# Designing a minibinder against KWG Leptospira

The target is KWG Leptospira, from Moraxellaceae, possibly a single domain of it.

Target sequence: MGCLKDGLAQVKQNGKWGFIDETGKVVIPIQYDWAWSFSEGLAEVKQNGKWGFVDNTGKVVIPIQYDWTWSFLEGLAQVKQNGKWGFVDKTGKVVIPVQYDYVWVFENGKALVQLNDEEFYIDKTGKRLN

Starting binder: QKRRKKRERVNQLVKREASQIEDTLDEMVENSSNFDADDRALIEERADKMIDHLYKTYPEEYELISEAEKRLRKRIRSVFSQ

The predicted pose of the binder on its target:
């Protein structure tokens, strides 16, 4: 058994990825085109050119529908769809709508965003701060 | 003081993002996964986007980001090289 993250290790079979537990039991089905290691209780998975997140029980928490995702930081993750950016939380709720031309990470409860050549800060609810 | 805190924060973020890739590589090697060129392409794409995002977000920290990129690319080459 290799390196475990959140009690699970990635495994590849027939060109697909999934996760097994310490006993070798498949917990997350071996069906994804790619899977990153767990971070903060969720793992990014790829299927059919799209990204989403699964939890350590194998449940798809964040639908596999985004063009790109980044890791969670301060409870939110950047998601990209149709050339625009927003944020989701760990429950799969889109907390900050996918509408920004660019978004930076949250740091100390605020993130710099770009919309129509304007840059400004928002809080974790999406409310503009400046 | 604020610049020192910002640099420390950037360093932690860089390490965090790089460690996701590094942990996956370690897991692949340790588990004797049957990884191939398609797997490398996916890892390289993540690294490319991570590095581009970091440069766009923290352009003033280009030296820190550049050194992190060098270490990451070397690790990737080591895992996938003959």
């Amino acid at each position: 058994m290799g390196c475990l993250k959140d009690g699970l290790a990635q495994v590849k079979q027939n060109g697909k990825w999934g996760f097994i537990d310490e006993t070798g039991k498949v917990v997350i089905p071996i069906q994804y085109d790619w899977a990153w290691s767990f971070s903060e209780g969720l793992a990014e998975v790829k299927q059919n050119g799209k990204w989403g997140f699964v939890d350590n029980t194998g449940k798809v928490v964040i639908p596999i529908q985004y063009d790109w995702t980044w890791s969670f930081l301060e409870g939110l993750a950047q998601v990209k769809q149709n050339g625009k950016w927003g944020f989701v939380d760990k429950t799969g709720k889109v907390v900050i709508p996918v509408q920004y031309d660019y978004v930076w990470v949250f740091e100390n409860g605020k993130a710099l965003v770009q919309l129509n050549d304007e840059e400004f800060y928002i809080d974790k609810t999406g409310k503009r701060l400046n | 003081q604020k610049r020192r805190k910002k640099r420390e924060r950037v360093n932690q973020l860089v390490k965090r993002e790089a460690s996701q890739i590094e942990d996956t590589l370690d897991e692949m090697v340790e588990n004797s996964s049957n990884f191939d060129a398609d797997d490398r392409a996916l890892i390289e794409e993540r690294a490319d986007k991570m590095i581009d995002h970091l440069y766009k977000t923290y352009p003033e920290e280009y030296e820190l980001i550049s050194e992190a990129e060098k270490r990451l690319r070397k690790r990737i080459r080591s895992v996938f090289s003959q």

All structures and outcomes here come from computational prediction, so real binding may differ.

## Helix 2 and the target's tryptophans

Trial 1. In the binder's helix 2, Glu45 rests on the target's Trp68, while Arg46 lies against Trp36, Trp68 and Trp70 and forms a salt bridge with Glu44. What do E45V and R46I do?

Result: Computed binding goes down sharply, and the starting design remains the running best. No reliable pose emerges, though losing arginine's reach and charge is a plausible cause.

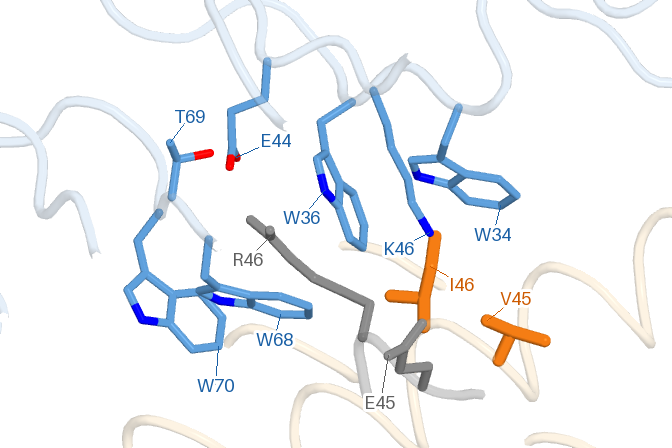
R46I and E45V near the target's Glu44, Trp68 and Trp70, with old side chains gray, new ones orange and target residues blue. The close-ups each come from a single predicted structure, whose polar contacts are dashed; only those that persist from model to model count as bonds in the text.

Trial 2. Also in helix 2, Leu42 touches the target's Trp34 and Lys46, and Met50 touches its Trp70. How do L42E and M50I fare?

Result: The pair is predicted to strengthen binding and becomes the running best. Glu42 keeps Trp34 and adds a salt bridge to the target's Lys46, while Ile50 stays on Trp70. The charge pairing may explain the gain.

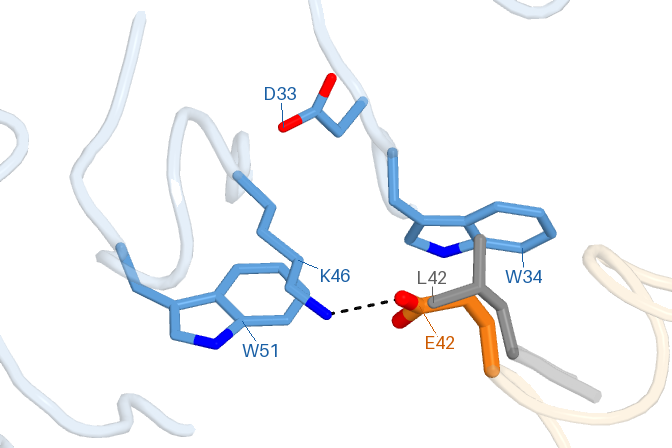
L42E beside the target's Trp34 and Lys46.

Trial 3. Farther along helix 2, His53 sits against the target's Tyr102 and Trp104. What follows from H53Q?

Result: Computed binding goes up, and the change is kept. Gln53 retains both aromatic neighbors and hydrogen-bonds to the target's Gln114, probably the source of the benefit.

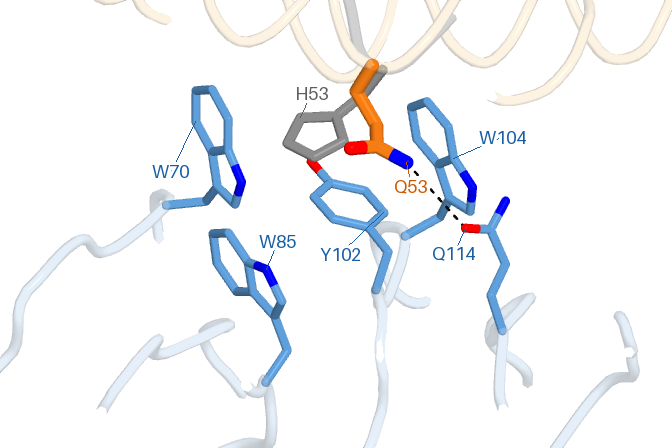
H53Q with the target's Tyr102, Trp104 and Gln114.

Trial 4. Gln12 in helix 1 grazes the target's Glu107, and Gln53 holds the contacts just described. What happens with Q12D and Q53H?

Result: These changes are predicted to weaken binding and are dropped. Asp12 brings negative charge near Glu107, and His53 keeps only Tyr102. Both repulsion and the lost hydrogen bond could contribute.

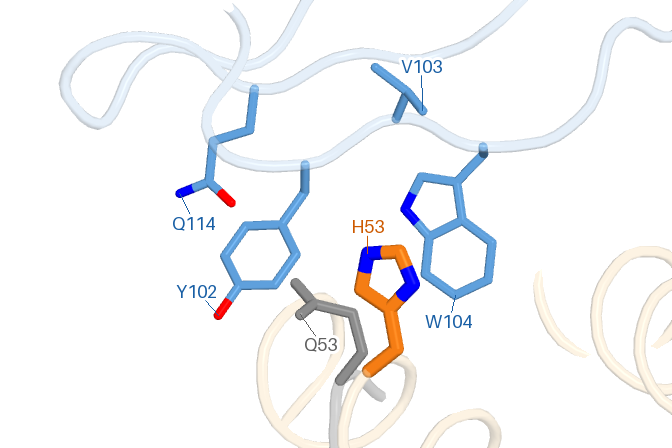
Q53H with the target's Tyr102, Trp104 and Gln114.

## Helix 1, the loop and the neighboring helix

Trial 5. In helix 1, Thr24 touches the target's Trp36, Glu27 touches its Cys3, and both hydrogen-bond to its Ser37. The binder's loop residue Phe35 has no lasting contact. What do T24K, E27L and F35Y do?

Result: Together they are predicted to stabilize the complex, giving a new running best. Lys24 stretches across the target's Trp17, Trp34 and Trp36, hydrogen-bonding to Gln10 and the Ala35 backbone. Leu27 meets Gln10 and Trp17, and Tyr35 meets Lys12 and Trp17. Broader aromatic coverage seems to outweigh losses elsewhere, including binder Asp36's salt bridge to Lys12.

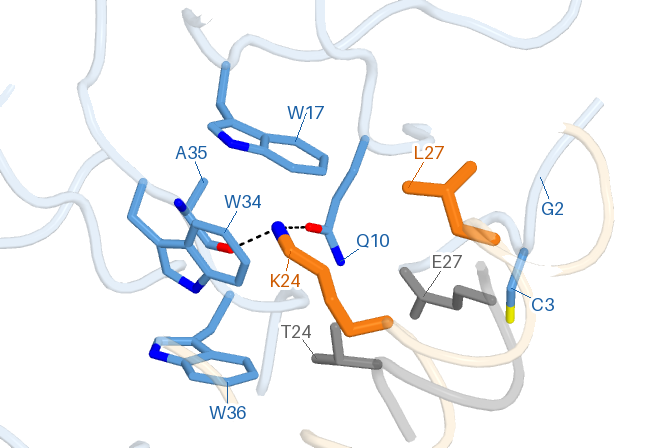
T24K and E27L around the target's Gln10, Trp17, Trp34 and Trp36.

Trial 6. Gln20 in helix 1 hydrogen-bonds to the target's Ser71 and Ser37 backbone. In helix 2, Arg46 pairs with the target's Glu44, and Thr57 bonds to its Trp104 and Gln114. How do Q20Y, R46L and T57W fare?

Result: They are predicted to destabilize the complex greatly and are discarded. The binder shifts, with Tyr20 on the target's Trp70 and Ser71, Leu46 on Trp36 and Trp70, and Trp57 on Asp101, Tyr102 and Gln114. The new packing apparently cannot replace the lost polar links.

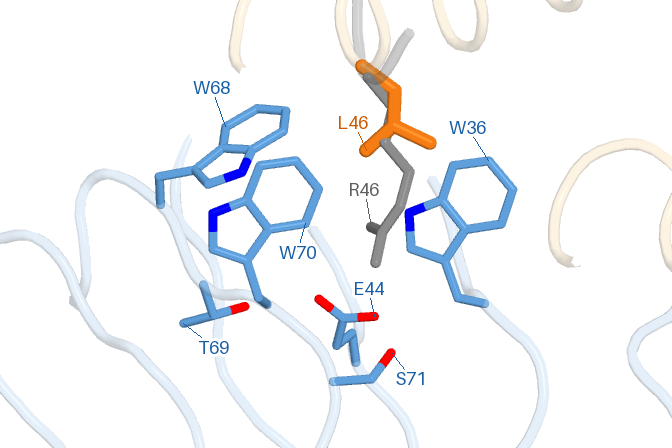
R46L among the target's Trp36, Glu44 and Trp70.

Trial 7. Leu27 in helix 1 covers the target's Gln10 and Trp17, while Glu42 in helix 2 touches its Trp34 and pairs with its Lys46. What comes of L27A and E42M?

Result: Computed binding falls steeply, so neither is kept. The binder docks differently, with Ala27 on the target's Trp36 and Met42 on Trp68, Lys80 and Trp85. Lost bulk and charge may both loosen the earlier arrangement.

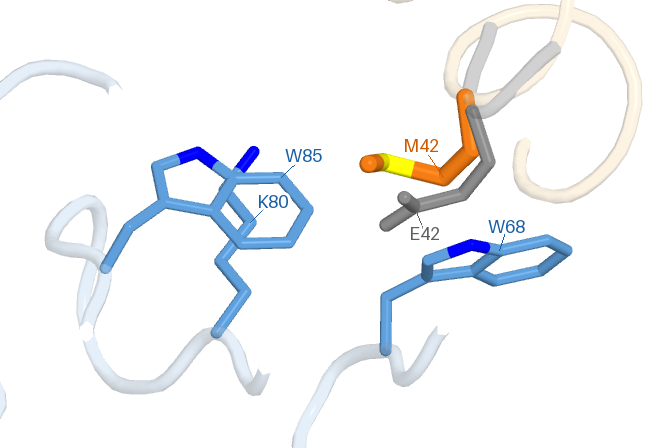
E42M near the target's Trp68, Lys80 and Trp85, with the old binder overlaid on the new pose.

Trial 8. Lys24 in helix 1 spans the target's Trp17, Trp34 and Trp36 and bonds to Gln10 and Ala35. The binder's loop residue Asp36 only brushes the target's Lys12. What about K24W and D36Y?

Result: The pair is predicted to diminish binding greatly and is set aside. Tyr36 reaches the target's Lys12 and Trp17. Trp24 keeps the tryptophan contacts but loses the hydrogen bonds, and binder Leu27 and Met28 leave Trp17, suggesting crowding.

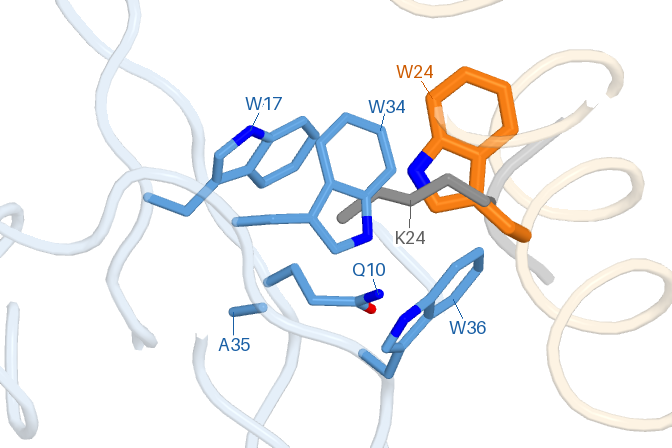
K24W with the target's Gln10, Trp17, Trp34 and Trp36.

## Contacts along both helices

Trial 9. Arg46 in helix 2 lies among the target's Trp36, Trp68 and Trp70, paired with Glu44. What does R46F do alone?

Result: It is predicted to weaken binding, and arginine stays. Phe46 touches the same rings plus Trp51, but the salt bridge disappears and the binder shifts. This site appears to need charge as well as packing.

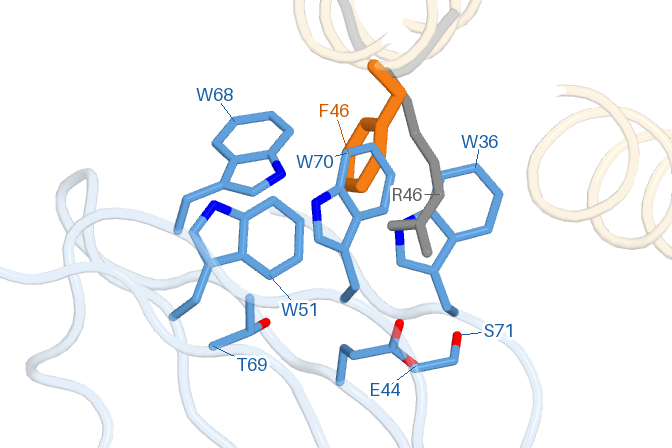
R46F among the target's Trp36, Glu44, Trp51, Trp68 and Trp70.

Trial 10. Ile21 in helix 1 rests on the target's Trp36, and Lys49 in helix 2 on its Trp68 and Trp70. How do I21M and K49P fare?

Result: Computed binding drops a long way, leaving the running best in place. In a shifted pose, Met21 merely grazes Trp70 and Pro49 keeps only Trp68. Proline lacks a backbone NH and may distort the helix.

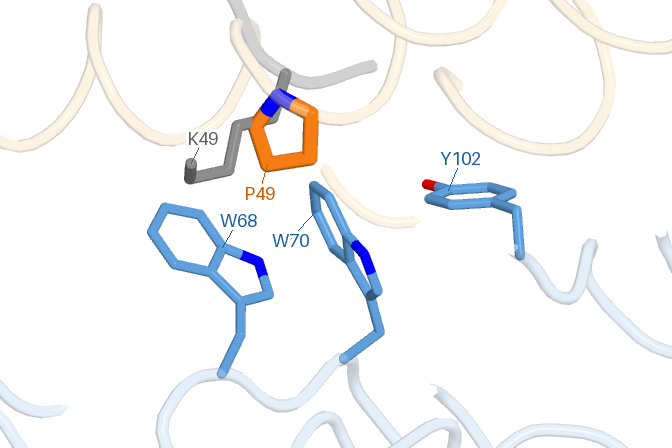
K49P near the target's Trp68, Trp70 and Tyr102.

Trial 11. Leu27 in helix 1 touches the target's Gln10 and Trp17. In helix 2, Glu42 pairs with the target's Lys46, and Glu45 touches its Trp68. What follows from L27G, E42Q and E45D?

Result: The set is predicted to destabilize the complex and is dropped. In a different pose, Gln42 lands on the target's Trp68, while Gly27 and Asp45 make only glancing contact. Shorter side chains and the missing salt bridge are plausible causes.

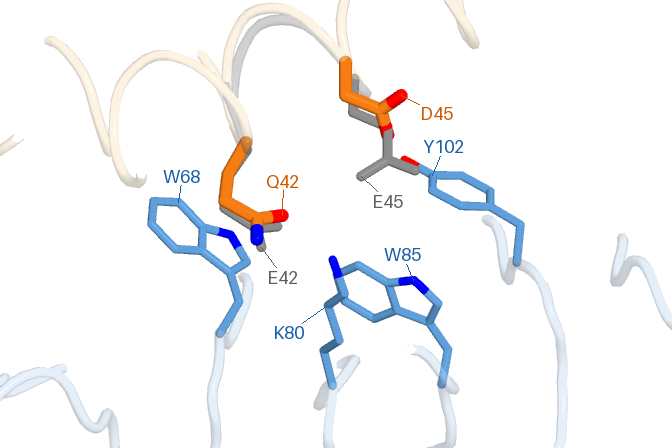
E42Q and E45D near the target's Trp68 and Tyr102, with the old binder overlaid on the new pose.

Trial 12. In helix 1, Arg9 forms a salt bridge with the target's Glu107, and Ile21 touches its Trp36. What do R9L and I21V do?

Result: Computed binding goes down, and neither is retained. Val21 still touches Trp36, but Leu9 scarcely reaches Glu107, so the lost charge pair is the likelier cause.

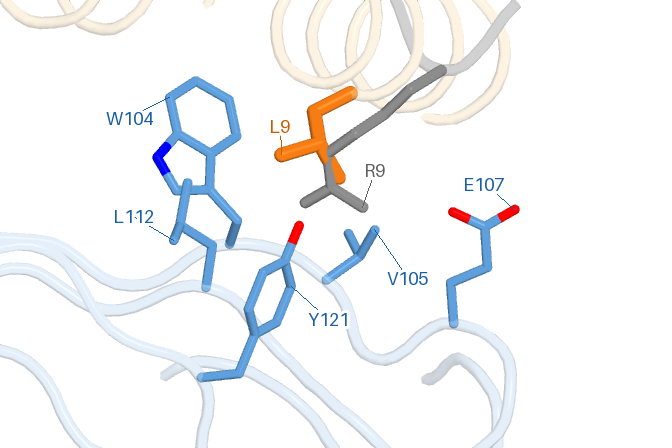
R9L beside the target's Val105 and Glu107.

Trial 13. Glu42 in helix 2 touches the target's Trp34 and pairs with its Lys46. What happens when E42L restores the starting residue?

Result: The reversal is predicted to weaken binding severely, so glutamate stays. The binder adopts another pose, with Leu42 on the target's Trp68 and Trp85. This lone change suggests that the salt bridge helps position the binder.

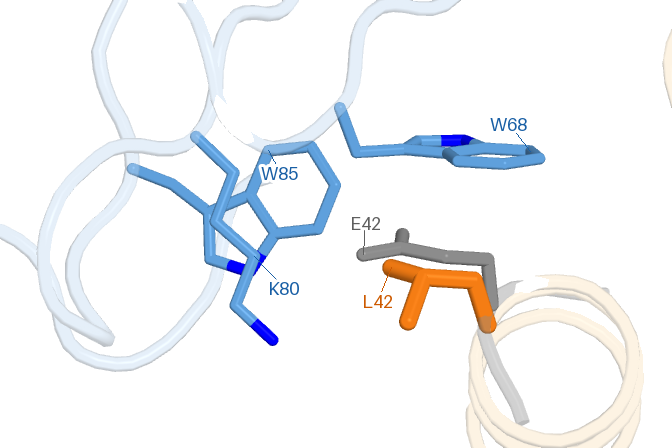
E42L near the target's Trp68 and Trp85, with the old binder overlaid on the new pose.

## The patch around Trp104 and the central interface

Trial 14. In helix 2, Gln53 touches the target's Tyr102 and Trp104 and bonds to Gln114, while Leu54 touches Trp104. How do Q53R and L54F fare?

Result: The pair is predicted to boost binding and becomes the running best. Arg53 lies against the target's Trp70 and Trp104 and hydrogen-bonds to Gln78, while its backbone bonds to Tyr102. Phe54 stays on Trp104. Arginine's reach and phenylalanine's ring may both help.

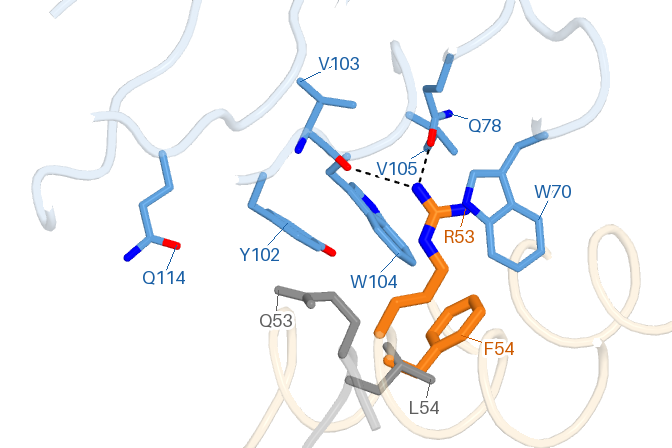
Q53R and L54F with the target's Trp70, Gln78, Tyr102 and Trp104.

Trial 15. Glu45 in helix 2 rests on the target's Trp68. What does E45Y do?

Result: Computed binding goes down markedly, and the change is rejected. Tyr45 still touches Trp68, but the binder shifts and its Leu13 and Arg16 lose contacts. The local packing does not explain so large a loss.

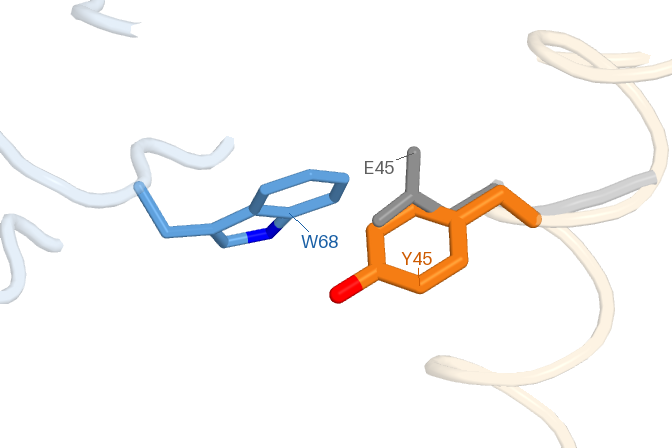
E45Y beside the target's Trp68.

Trial 16. Gln20 in helix 1 bonds to the target's Ser37 and Ser71. In helix 2, Glu42 pairs with the target's Lys46, and Arg53 bonds to its Gln78. What comes of Q20K, E42I and R53Q?

Result: They are predicted to diminish binding sharply and are not kept. Lys20 holds the Ser37 backbone but loses the Ser71 bond, Ile42 keeps only the target's Trp34, and Gln53 only its Trp104. The polar losses probably add up.

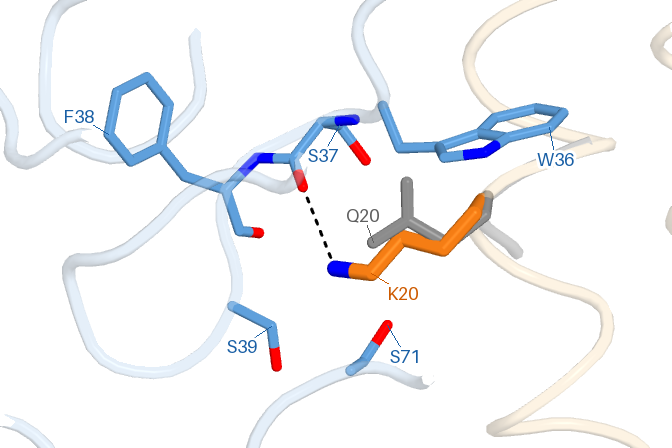
Q20K near the target's Trp36, Ser37 and Ser71.

Trial 17. Asp23 in helix 1 pairs with the target's Lys5 and bonds to Ser37. The binder's loop Asp36 skims the target's Lys12, and Thr57 in helix 2 bonds to its Tyr102 and touches Trp104. What about D23K, D36K and T57D?

Result: Computed binding declines, and the running best stands. The pose shifts, Lys23 and Lys36 hardly touch the target, and Asp57 bonds to its Gln114. Reversing charges near the target's lysines may be the cost.

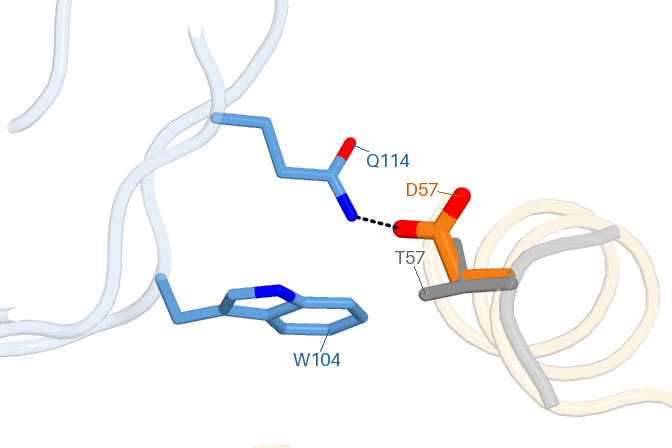
T57D near the target's Trp104 and Gln114, with the old binder overlaid on the new pose.

Trial 18. Arg53 in helix 2 touches the target's Trp70 and Trp104 and bonds to Gln78 and Tyr102. What does R53D do?

Result: It is predicted to destabilize the complex greatly, so arginine stays. Asp53 keeps only Trp104. It is probably too short to reach polar partners, and its negative charge suits aromatic faces poorly.

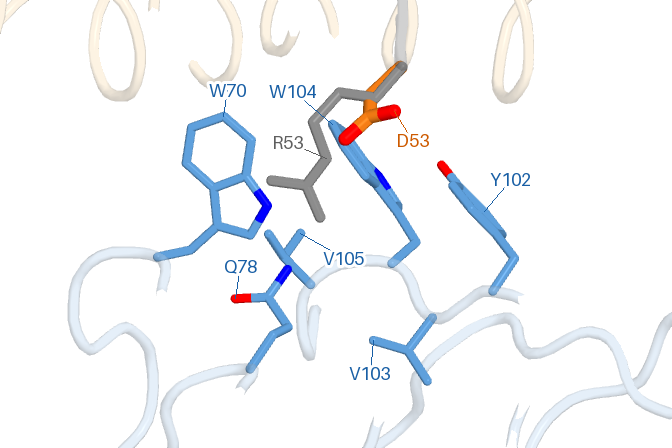
R53D with the target's Trp70, Gln78 and Trp104.

Trial 19. Lys24 in helix 1 spans the target's Trp17, Trp34 and Trp36 and bonds to Gln10 and Ala35. Arg46 in helix 2 pairs with the target's Glu44. How do K24P and R46K fare?

Result: Computed binding falls heavily, and both are dropped. In a shifted pose, Lys46 of the binder preserves the salt bridge and tryptophan packing, whereas Pro24 retains only Trp36. That makes proline the likelier cause.

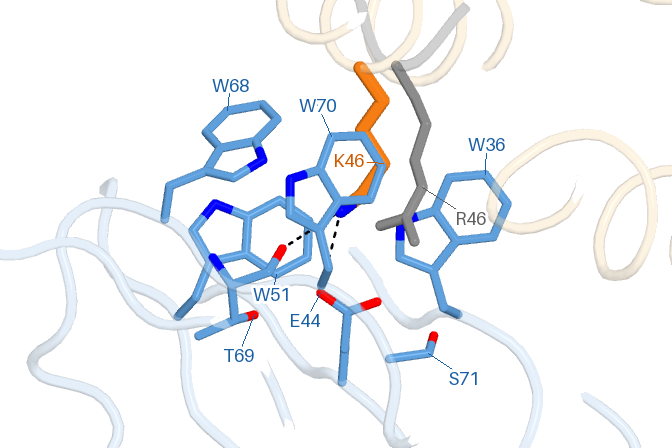
R46K among the target's Trp36, Glu44, Trp68 and Trp70.

## What this target wants from a binder

The best design comes from trial 14 and is predicted to bind far more strongly than the start, with a confidently modelled interface. It carries T24K, E27L, F35Y, L42E, M50I, H53R and L54F.

Final binder: QKRRKKRERVNQLVKREASQIEDKLDLMVENSSNYDADDRAEIEERADKIIDRFYKTYPEEYELISEAEKRLRKRIRSVFSQ

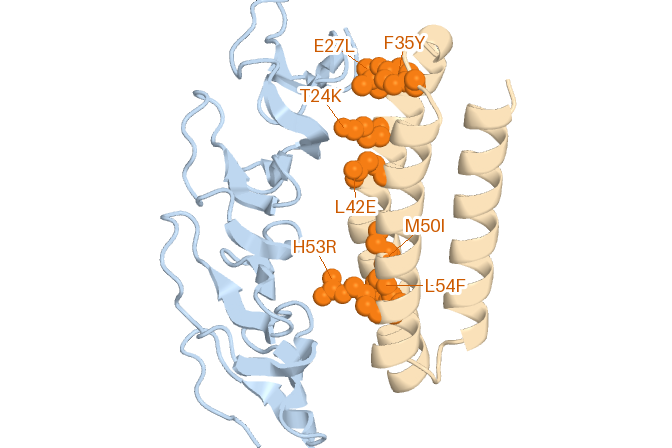
The final complex, with the target pale blue, the binder pale orange and side chains that differ from the start as orange spheres.

The predictions favor long side chains that lie across the target's tryptophans and end at a polar partner. Single changes give the clearest support: binder Glu42 pairing with the target's Lys46, Arg46 with its Glu44, and Arg53 reaching its Gln78. Glutamate is also favored over tyrosine at binder position 45.

Grouped changes suggest keeping binder Lys24 over the target's Trp17, Trp34 and Trp36, and nonpolar or aromatic residues at binder positions 27, 35, 50 and 54. They also support binder Arg9 opposite the target's Glu107, Asp23 opposite its Lys5, and Gln20 bonding to its serines.

The predictions argue against trading salt bridges for hydrophobic bulk, placing like charges together, shortening the long contact residues and putting proline in either helix.